The target is the ubiquitin-like protein ATG12 from Triparma laevis, a member of a family known for its role in autophagy.

Target sequence: MSEAASSSTPPAPPPNPPDPKVKIYLMPVGSAPILKRSKFKVSASSPWSQLVMFVRKQLALAPDASLHLYLGSAFSPNMDEQVGGLSECFRVGEELQVQYSIQEAWG

The binder is a helical miniprotein of 90 residues with this starting sequence: QKVRREENLRALRRIVSQFLHQIQRLIRKIAREGKKSKKNKRNIRRKARRAIRRFDRQARKHGIDPRIVEKAKKIMERYIKRLLRALESQ

Co-folded model of the target and the binder:
């Protein structure tokens, strides 16, 4: 009795996409606070923005406080870049090393 | 083997970082001057394309997996596109 067209079948049991995790090593720069835990795992499909929000939460930053995450010397990926792709390209050993700063990285 | 792969990835990161740093400095310099003409934007795009081609050549010379090179190129292209859009909206 269902008349829903293309998506009339409910999805199969929860999708079985691989959920590979990316190891993150967070490194403070300048006067940024030191986190008690600097190593985390996140889903490879997570966007960079989710990592930014995660770090803001871990630092208990006020909504208007600045926070900058970057790789290498000054590369701040776009917010929609997937962490898995960034890891494949820029990881060091088994970890994606991410610097965080409460000041602008480039000046 | 693993050591060589790690050295190649480290080289890739250095090449990408140097490239992006140069592009960021160029865009900031132009924005500071207050000139936001089509000619300046075209020059930045041209320099960015040249830099990406140089990156591609260097990465492949180091034997880096072509799929990783392509992913990095696309990430860099999206990054440059964002920077140019930010310059336009100022």
């Amino acid at each position: 009795m269902s008349e829903a067209a293309s998506s009339s079948t409910p999805p199969a049991p929860p999708p079985n996409p691989p959920d590979p995790k990316v190891k993150i090593y967070l490194m403070p720069v300048g006067s940024a606070p030191i986190l008690k835990r600097s190593k985390f795992k996140v889903s490879a499909s997570s966007p960079w923005s989710q990592l930014v929000m995660f770090v803001r939460k871990q630092l208990a930053l006020a909504p208007d406080a600045s926070l900058h995450l970057y790789l290498g010397s000054a590369f701040s990926p776009n917010m929609d870049e997937q962490v898995g792709g960034l890891s494949e390209c820029f990881r060091v050993g088994e970890e994606l090393q991410v610097q965080y700063s409460i000041q602008e990285a480039w000046g | 083997q693993k050591v060589r792969r790690e050295e190649n990835l480290r080289a890739l990161r250095r090449i990408v970082s140097q490239f992006l740093h140069q592009i960021q400095r160029l865009i900031r310099k132009i924005a500071r001057e207050g000139k936001k003409s089509k000619k300046n934007k075209r020059n930045i795009r041209r320099k960015a394309r040249r830099a990406i081609r140089r990156f591609d050549r260097q990465a492949r010379k180091h034997g880096i997996d072509p799929r990783i090179v392509e992913k990095a190129k696309k990430i860099m292209e999206r990054y440059i596109k964002r920077l140019l859009r930010a310059l336009e909206s100022q």

The site on ATG12 comprises a loop from Leu71 to Asn78, the nearby Glu81, and a helical stretch bearing Leu86, Glu88, Cys89 and Phe90, with Val92 and Trp106 in further loops. Helices 1 and 3 of the binder face this surface. None of the binders was made or assayed, and all structures and binding effects are computed. Each variant is built from and compared with the best design so far, called the template.

## Variant 1: S89A

Ser89, near the end of binder helix 3, has no stable contact with the target. With S89A, predicted binding is unchanged, and the template is kept. Alanine makes no contact either, which probably explains the indifference.

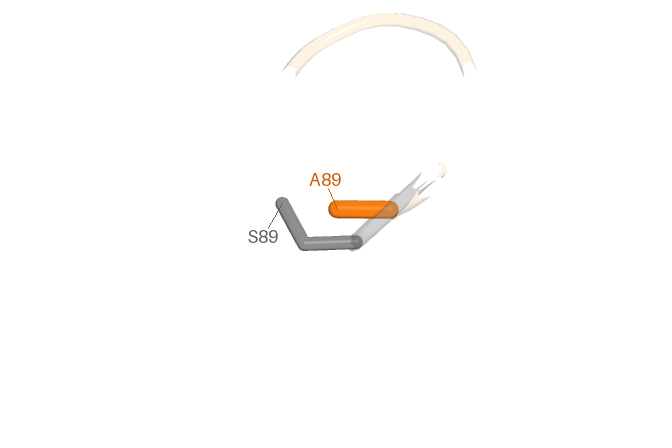
S89A, with no target residue near enough to draw; close-ups show old side chains in gray, new ones in orange and target residues in blue. These views use one predicted model apiece and draw its polar contacts as dashes; a bond that most other predictions lack is treated as absent in the text.

## Variant 2: E6Y/S17T/I75W

Binder Glu6 hydrogen-bonds to the backbone of target Gly93 and Ser17 to target Ser73, while Ile75 rests against target Phe75, Glu81, Leu86 and Phe90. Replacing all three is predicted to be severely damaging. The binder can no longer be placed reliably. Tryptophan may be too bulky for the space isoleucine fills, although its effect is not isolated.

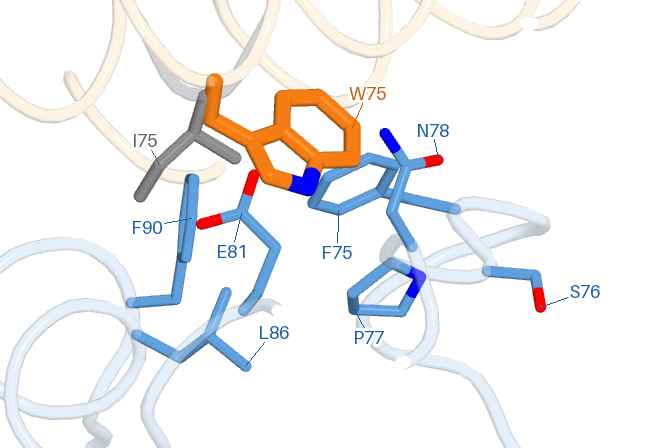
I75W overlaid on the template pose, among target residues including Phe75, Leu86 and Phe90.

## Variant 3: R82Q

Binder Arg82 hydrogen-bonds to the target's Ser76 backbone and to Asn78, against which it also lies. R82Q is predicted to be tolerated, without displacing the template. Glutamine still lies against Asn78, but the hydrogen bonds disappear, as does the contact of binder Arg28 with target Trp106. Those bonds therefore seem dispensable here.

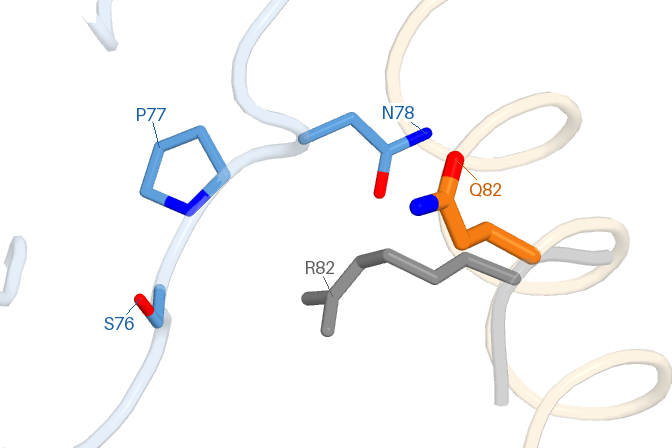
R82Q beside target Ser76, Pro77 and Asn78.

## Variant 4: E6S/Q24I/R82L

These mutations replace binder side chains that hydrogen-bond to the target: Glu6 to Gly93, Gln24 to Ala74, and Arg82 to Ser76 and Asn78. Predicted binding is greatly reduced, and no dependable arrangement of the complex emerges. Giving up several polar anchors at once may be more than the interface can absorb.

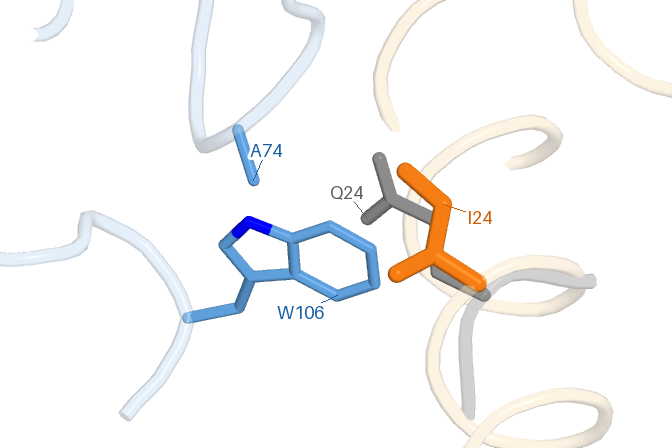
Q24I overlaid on the template pose, with target Ala74 and Trp106.

## Variant 5: K71R/R78M/R82K

On binder helix 3, Lys71 and Arg78 form salt bridges with target Glu88 and Glu81 respectively, and Arg82 engages target Ser76 and Asn78. The triple mutation is predicted to destabilize the complex strongly. The binder shifts, with Arg71 keeping its salt bridge and Lys82 bonding to the target backbone. Neutral Met78 cannot pair with Glu81, and binder Arg13 approaches the like-charged target Arg91, so the cost may be partly electrostatic.

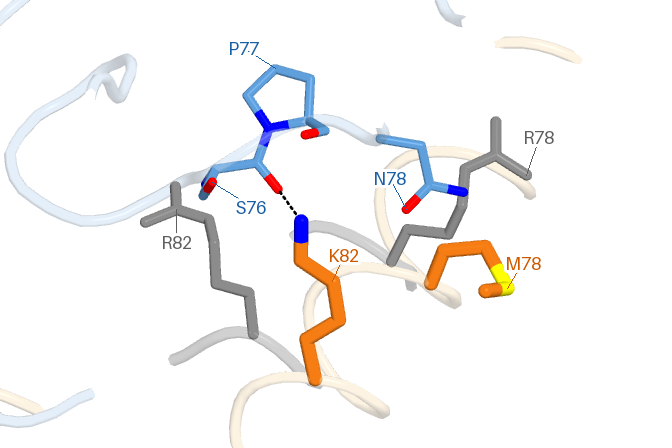
R82K and R78M near target Ser76, Pro77 and Asn78, with the old binder overlaid on the new pose.

## Variant 6: L9I/R13M/Q24Y

In binder helix 1, Leu9 only grazes the target, Arg13 lies against target Val92, and Gln24 bonds to the backbone of target Ala74. The mutations leave predicted binding essentially unchanged and are not retained. In a shifted pose, Met13 meets target Phe75 and Phe90, while Ile9 and Tyr24 make marginal contact. New hydrophobic packing may offset the lost interactions.

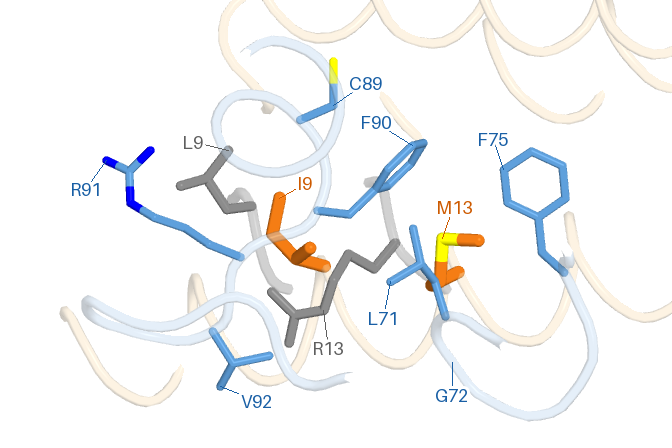
R13M and L9I with target residues including Phe75, Cys89, Phe90 and Val92.

## Variant 7: R28E

R28E reverses the charge of a binder residue that leans on target Trp106. Predicted binding stays about level, and the template stands. Glutamate finds no lasting partner, suggesting that the tryptophan contact contributes little.

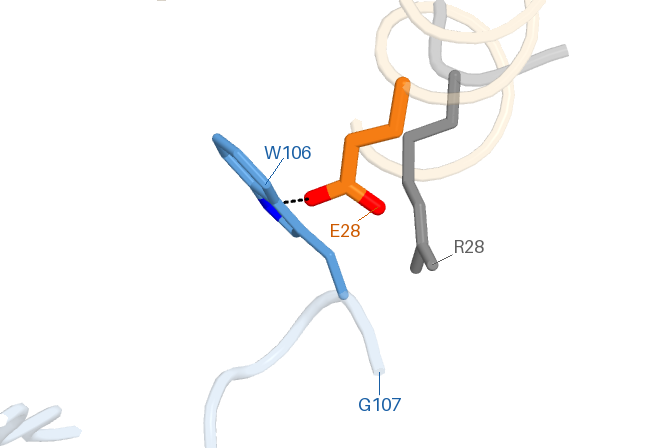
R28E near target Trp106 and Gly107.

## Variant 8: L12Y

Binder Leu12 only just reaches target Cys89. Tyrosine in its place improves predicted binding, and this variant becomes the template. Tyr12 hydrogen-bonds to the Cys89 backbone, while binder Ile68 gains contact with target Glu88 and Arg28 leaves target Trp106. The longer, hydroxyl-bearing side chain probably helps by reaching a polar group that leucine cannot satisfy.

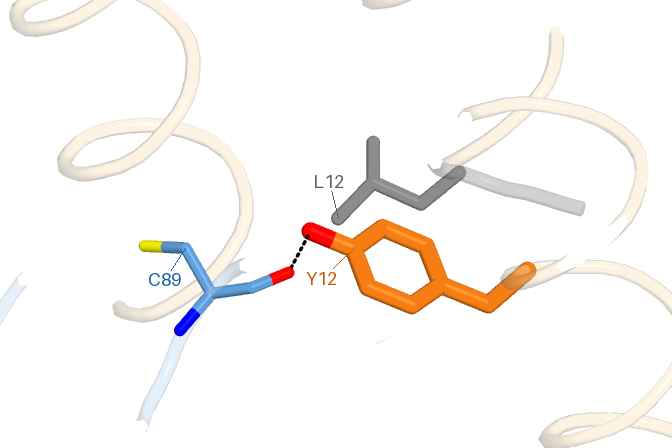
L12Y beside target Cys89.

## Variant 9: L9Q/K38P/A86E

Leu9, Lys38 and Ala86, one in each binder helix, have no persistent contact with the target. Their joint replacement is predicted to be advantageous and is carried forward. The new residues also lack target partners, so the contacts do not explain the gain.

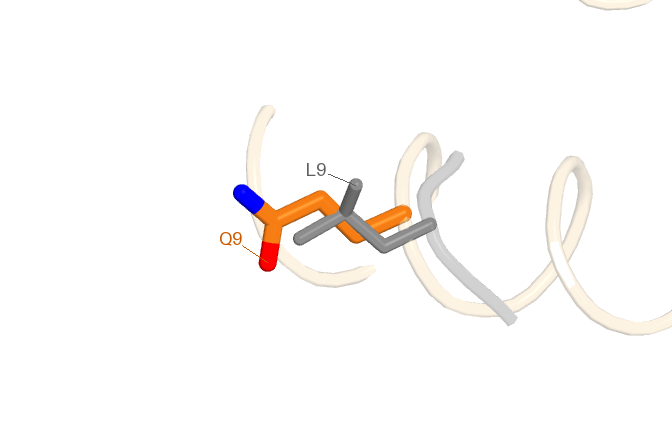
L9Q, with no target residue close enough to be shown.

## Variant 10: S17L/A72M/K74G

In the current template, binder Ser17 and Lys74 have no steady partner, and Ala72 touches target Cys89. The three mutations are predicted to stabilize the complex, and all enter the template.

Leu17 settles against target Phe75 and Phe90, and Met72 keeps the Cys89 contact. As the binder shifts, its Arg13 engages target Phe90 and its His21 meets target Ala74, although Tyr12 loses its hydrogen bond. Covering the aromatic rings with leucine is a plausible source of the gain, but no mutation is tested alone.

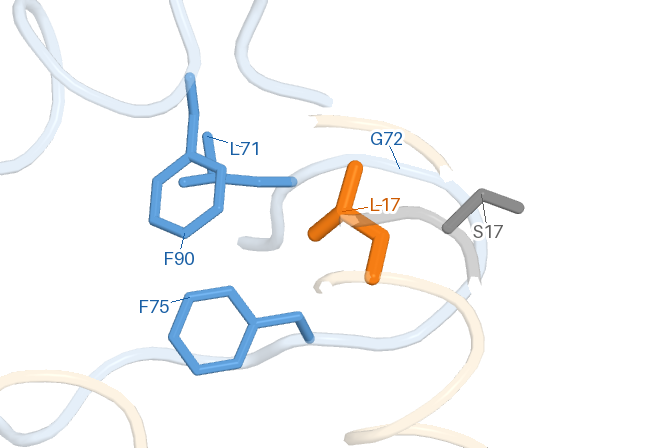
S17L with target Leu71, Gly72, Phe75 and Phe90, the old binder overlaid on the new pose.

## Variant 11: L20M/R78K/R82K

Binder Leu20 lies on target Phe75, Arg78 pairs with target Glu81, and Arg82 bonds to target Ser76 and Asn78. These conservative substitutions sharply reduce predicted binding. The new residues keep similar partners, and Lys78 adds a salt bridge to target Asp80. Packing is lost between binder Lys71 and target Glu88 and between binder Ile75 and target Leu86, which hints at a poorer fit but hardly explains so large an effect.

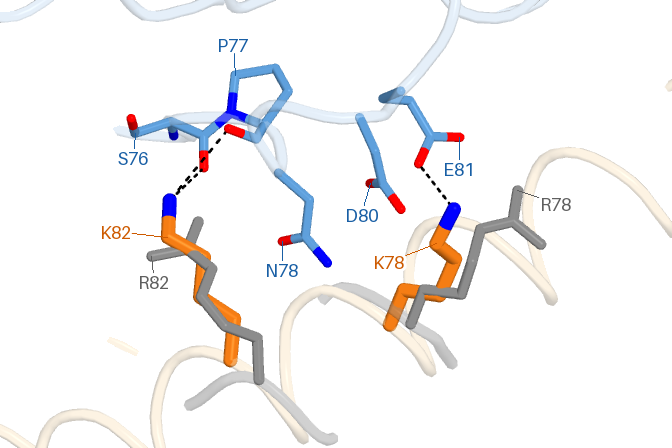
R82K and R78K with target Ser76, Pro77, Asn78, Asp80 and Glu81.

## Variant 12: F19A/D65A/R82G

Of these binder residues, only Arg82 holds the target, at Ser76 and Asn78. The combination is predicted to be highly damaging. None of the replacements makes a lasting contact. Besides removing the Arg82 interactions, the mutations may weaken the binder's own fold, since glycine favors helices poorly and Phe19 could provide internal packing.

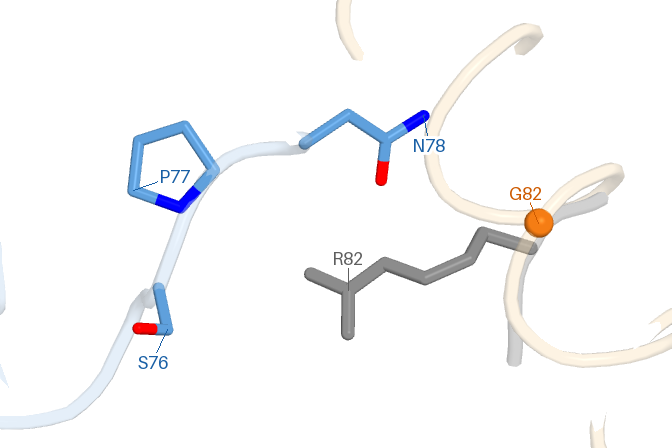
R82G opposite target Ser76, Pro77 and Asn78.

## Variant 13: L20V/A59M/K71I

Binder Leu20 contacts target Phe75, Lys71 pairs with target Glu88, and Ala59 has no target partner. Predicted binding is much reduced when all three change. Ile71 trades the salt bridge for packing on target Gly85 and Cys89. Val20 still touches Phe75, but binder Leu17 leaves that ring and Arg13 loses its packing. Both the missing charge and poorer aromatic coverage may contribute.

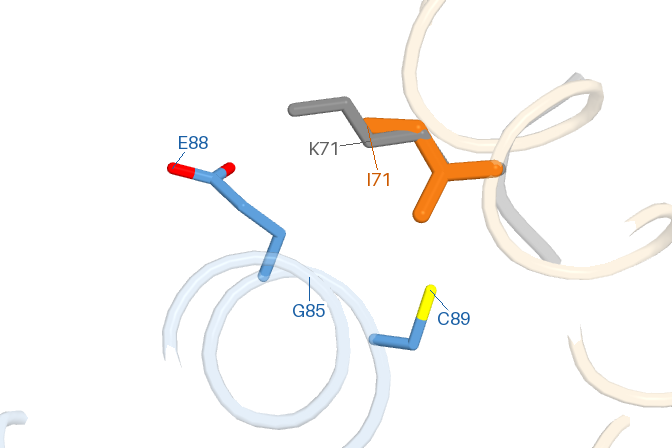
K71I with target Gly85, Glu88 and Cys89.

## Variant 14: A11V/K71I/R82G

Here the binder's non-contacting Ala11 changes along with Lys71, the partner of target Glu88, and Arg82, the partner of target Ser76 and Asn78. The set is predicted to destabilize the complex. Ile71 touches target Gly85, Glu88 and Cys89 without a salt bridge, Val11 and Gly82 lack partners, and the binder shifts. Lost polar anchoring along helix 3 is a likely cause.

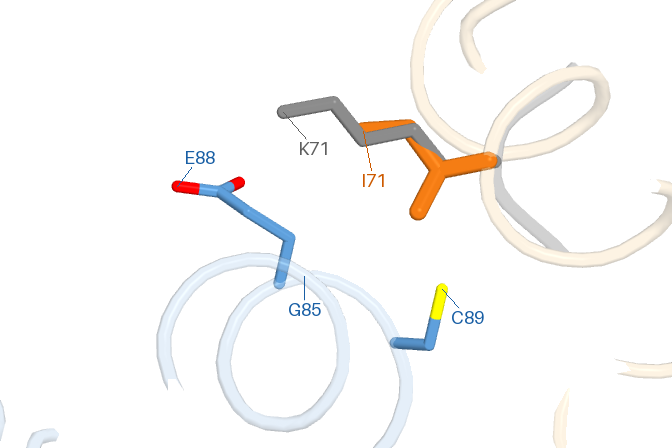
K71I facing target Gly85, Glu88 and Cys89.

## Variant 15: F19A/H21A/K39A

Binder His21 hydrogen-bonds to target Ser73 and rests on target Ala74, whereas Phe19 and Lys39 make no stable contact. Alanine at all three positions reduces predicted binding. The His21 interactions vanish, binder Arg13 releases target Phe90, and Leu17 leaves target Phe75. Histidine may help position helix 1, though a structural role for Phe19 is also possible.

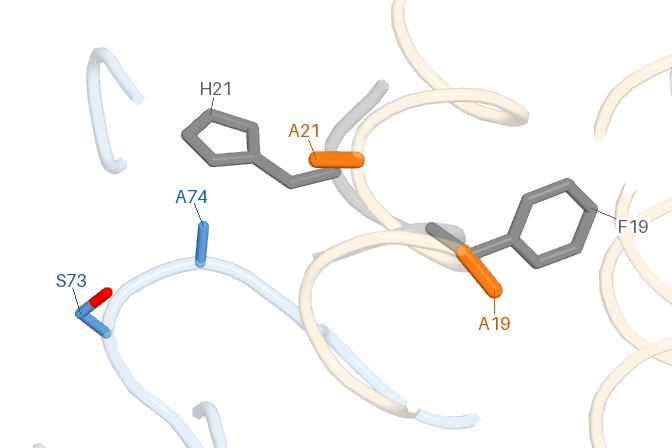
H21A and F19A with target Ser73 and Ala74.

## Variant 16: L20V

This single mutation shortens a binder side chain lying on target Phe75. It is predicted to be severely damaging. Valine still reaches the ring, but binder Arg13 loses target Phe90 and Val92, while Gln24 and Met72 gain contacts. Leucine's length and shape probably seat helix 1 in a way that the shorter, β-branched valine cannot. This mutation alone could account for the outcome of variant 13.

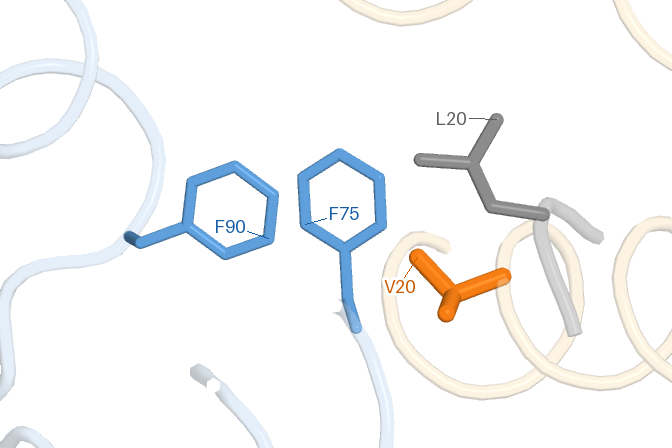
L20V beside target Phe75 and Phe90.

## Variant 17: R13K/Q24E/R78E

Binder Arg13 bonds to the backbone of target Phe90 and lies along Phe90 and Val92. Gln24 brushes target Ala74, and Arg78 pairs with target Glu81. Mutating them together greatly reduces predicted binding. The pose shifts, and although Glu24 bonds to target Ser73, Lys13 scarcely reaches the target and binder Leu17 leaves both phenylalanines. That uncovering, together with charge reversal opposite Glu81, plausibly explains the loss.

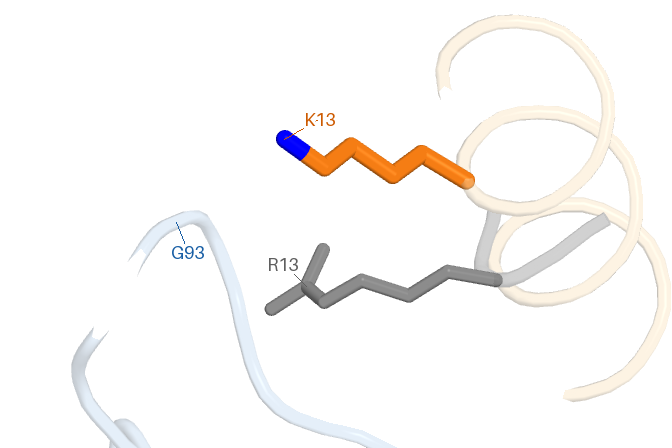
R13K near target Gly93, with the old binder overlaid on the new pose.

## Variant 18: R82G

Made alone, R82G removes the binder side chain that engages target Ser76 and Asn78. Predicted binding is reduced. Glycine has no steady contact, and the binder shifts, detaching its Arg13 from target Phe90 and Val92. Since glutamine is tolerated in the starting design, packing on Asn78 or helix stability may matter more than charge. The larger loss in variant 12 suggests an added cost from F19A, D65A or both.

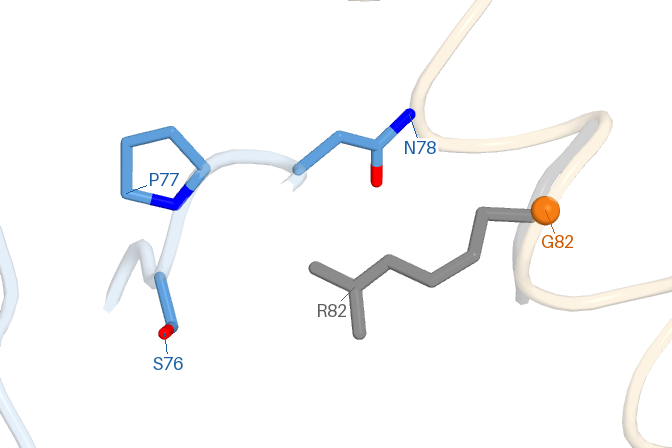
R82G with target Ser76, Pro77 and Asn78.

## Variant 19: R28I/I75K/R82Q

Binder Ile75 sits among target Phe75, Leu86, Cys89 and Phe90, while Arg28 skims target Trp106 and Arg82 holds target Ser76 and Asn78. The mutations are predicted to destabilize the complex profoundly, leaving no trustworthy pose. Burial of a charge at position 75 is the likeliest cause, given the earlier tolerance of R82Q and R28E, but it is not isolated.

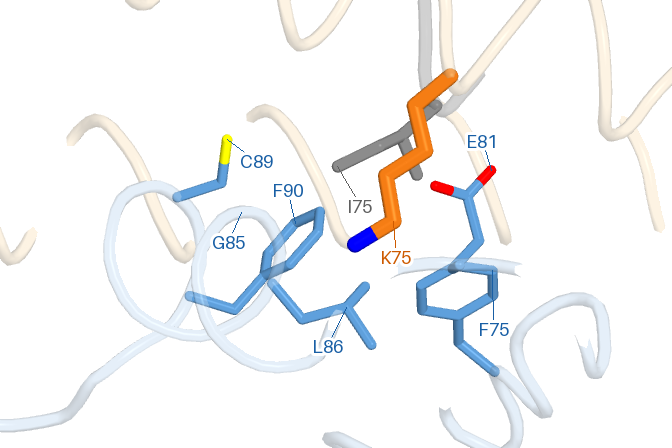
I75K overlaid on the template pose, among target residues including Phe75, Leu86, Cys89 and Phe90.

## The final design and the preferences of the site

The best design is variant 10, which carries L9Q/L12Y/S17L/K38P/A72M/K74G/A86E. Its predicted binding is greatly improved over the start, and its interface is modelled with confidence.

Final sequence: QKVRREENQRAYRRIVLQFLHQIQRLIRKIAREGKKSPKNKRNIRRKARRAIRRFDRQARKHGIDPRIVEKMKGIMERYIKRLLRELESQ

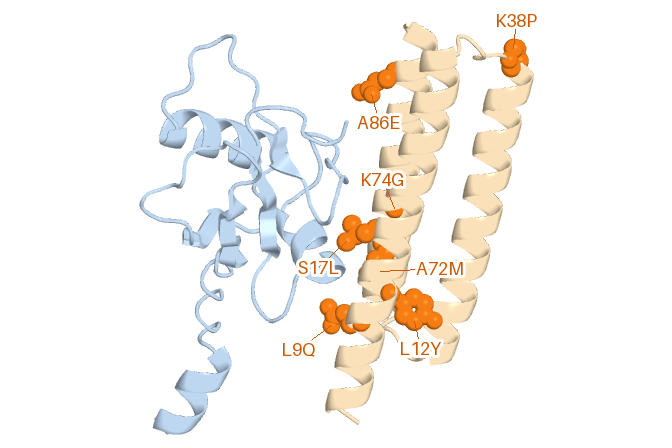
The final complex, with the target in pale blue, the binder in pale orange and side chains that differ from the start as orange spheres.

The predictions favor a hydrophobic center over target Phe75, Leu86, Cys89 and Phe90, supplied by binder Val16, Leu17 and Leu20 in helix 1 and Ile68, Met72, Ile75 and Tyr79 in helix 3. The clearest evidence is for leucine at position 20. Tyrosine at binder position 12 is favored when introduced, although its hydrogen bond does not persist.

Around this center, the favored binder has long polar side chains: Arg13 at the backbone of target Phe90, His21 at target Ser73, Arg67 and Lys71 opposite target Glu88, and Arg78 opposite target Glu81. Support for these comes from modelled contacts and combined mutations. Binder position 82 suits arginine or, at least in the starting design, glutamine against target Asn78, whereas contact with target Trp106 appears optional.

The predictions disfavor valine at binder position 20 and glycine at 82. Less directly, they argue against tryptophan or lysine at 75 and against removing the positive charges that face the target's glutamates.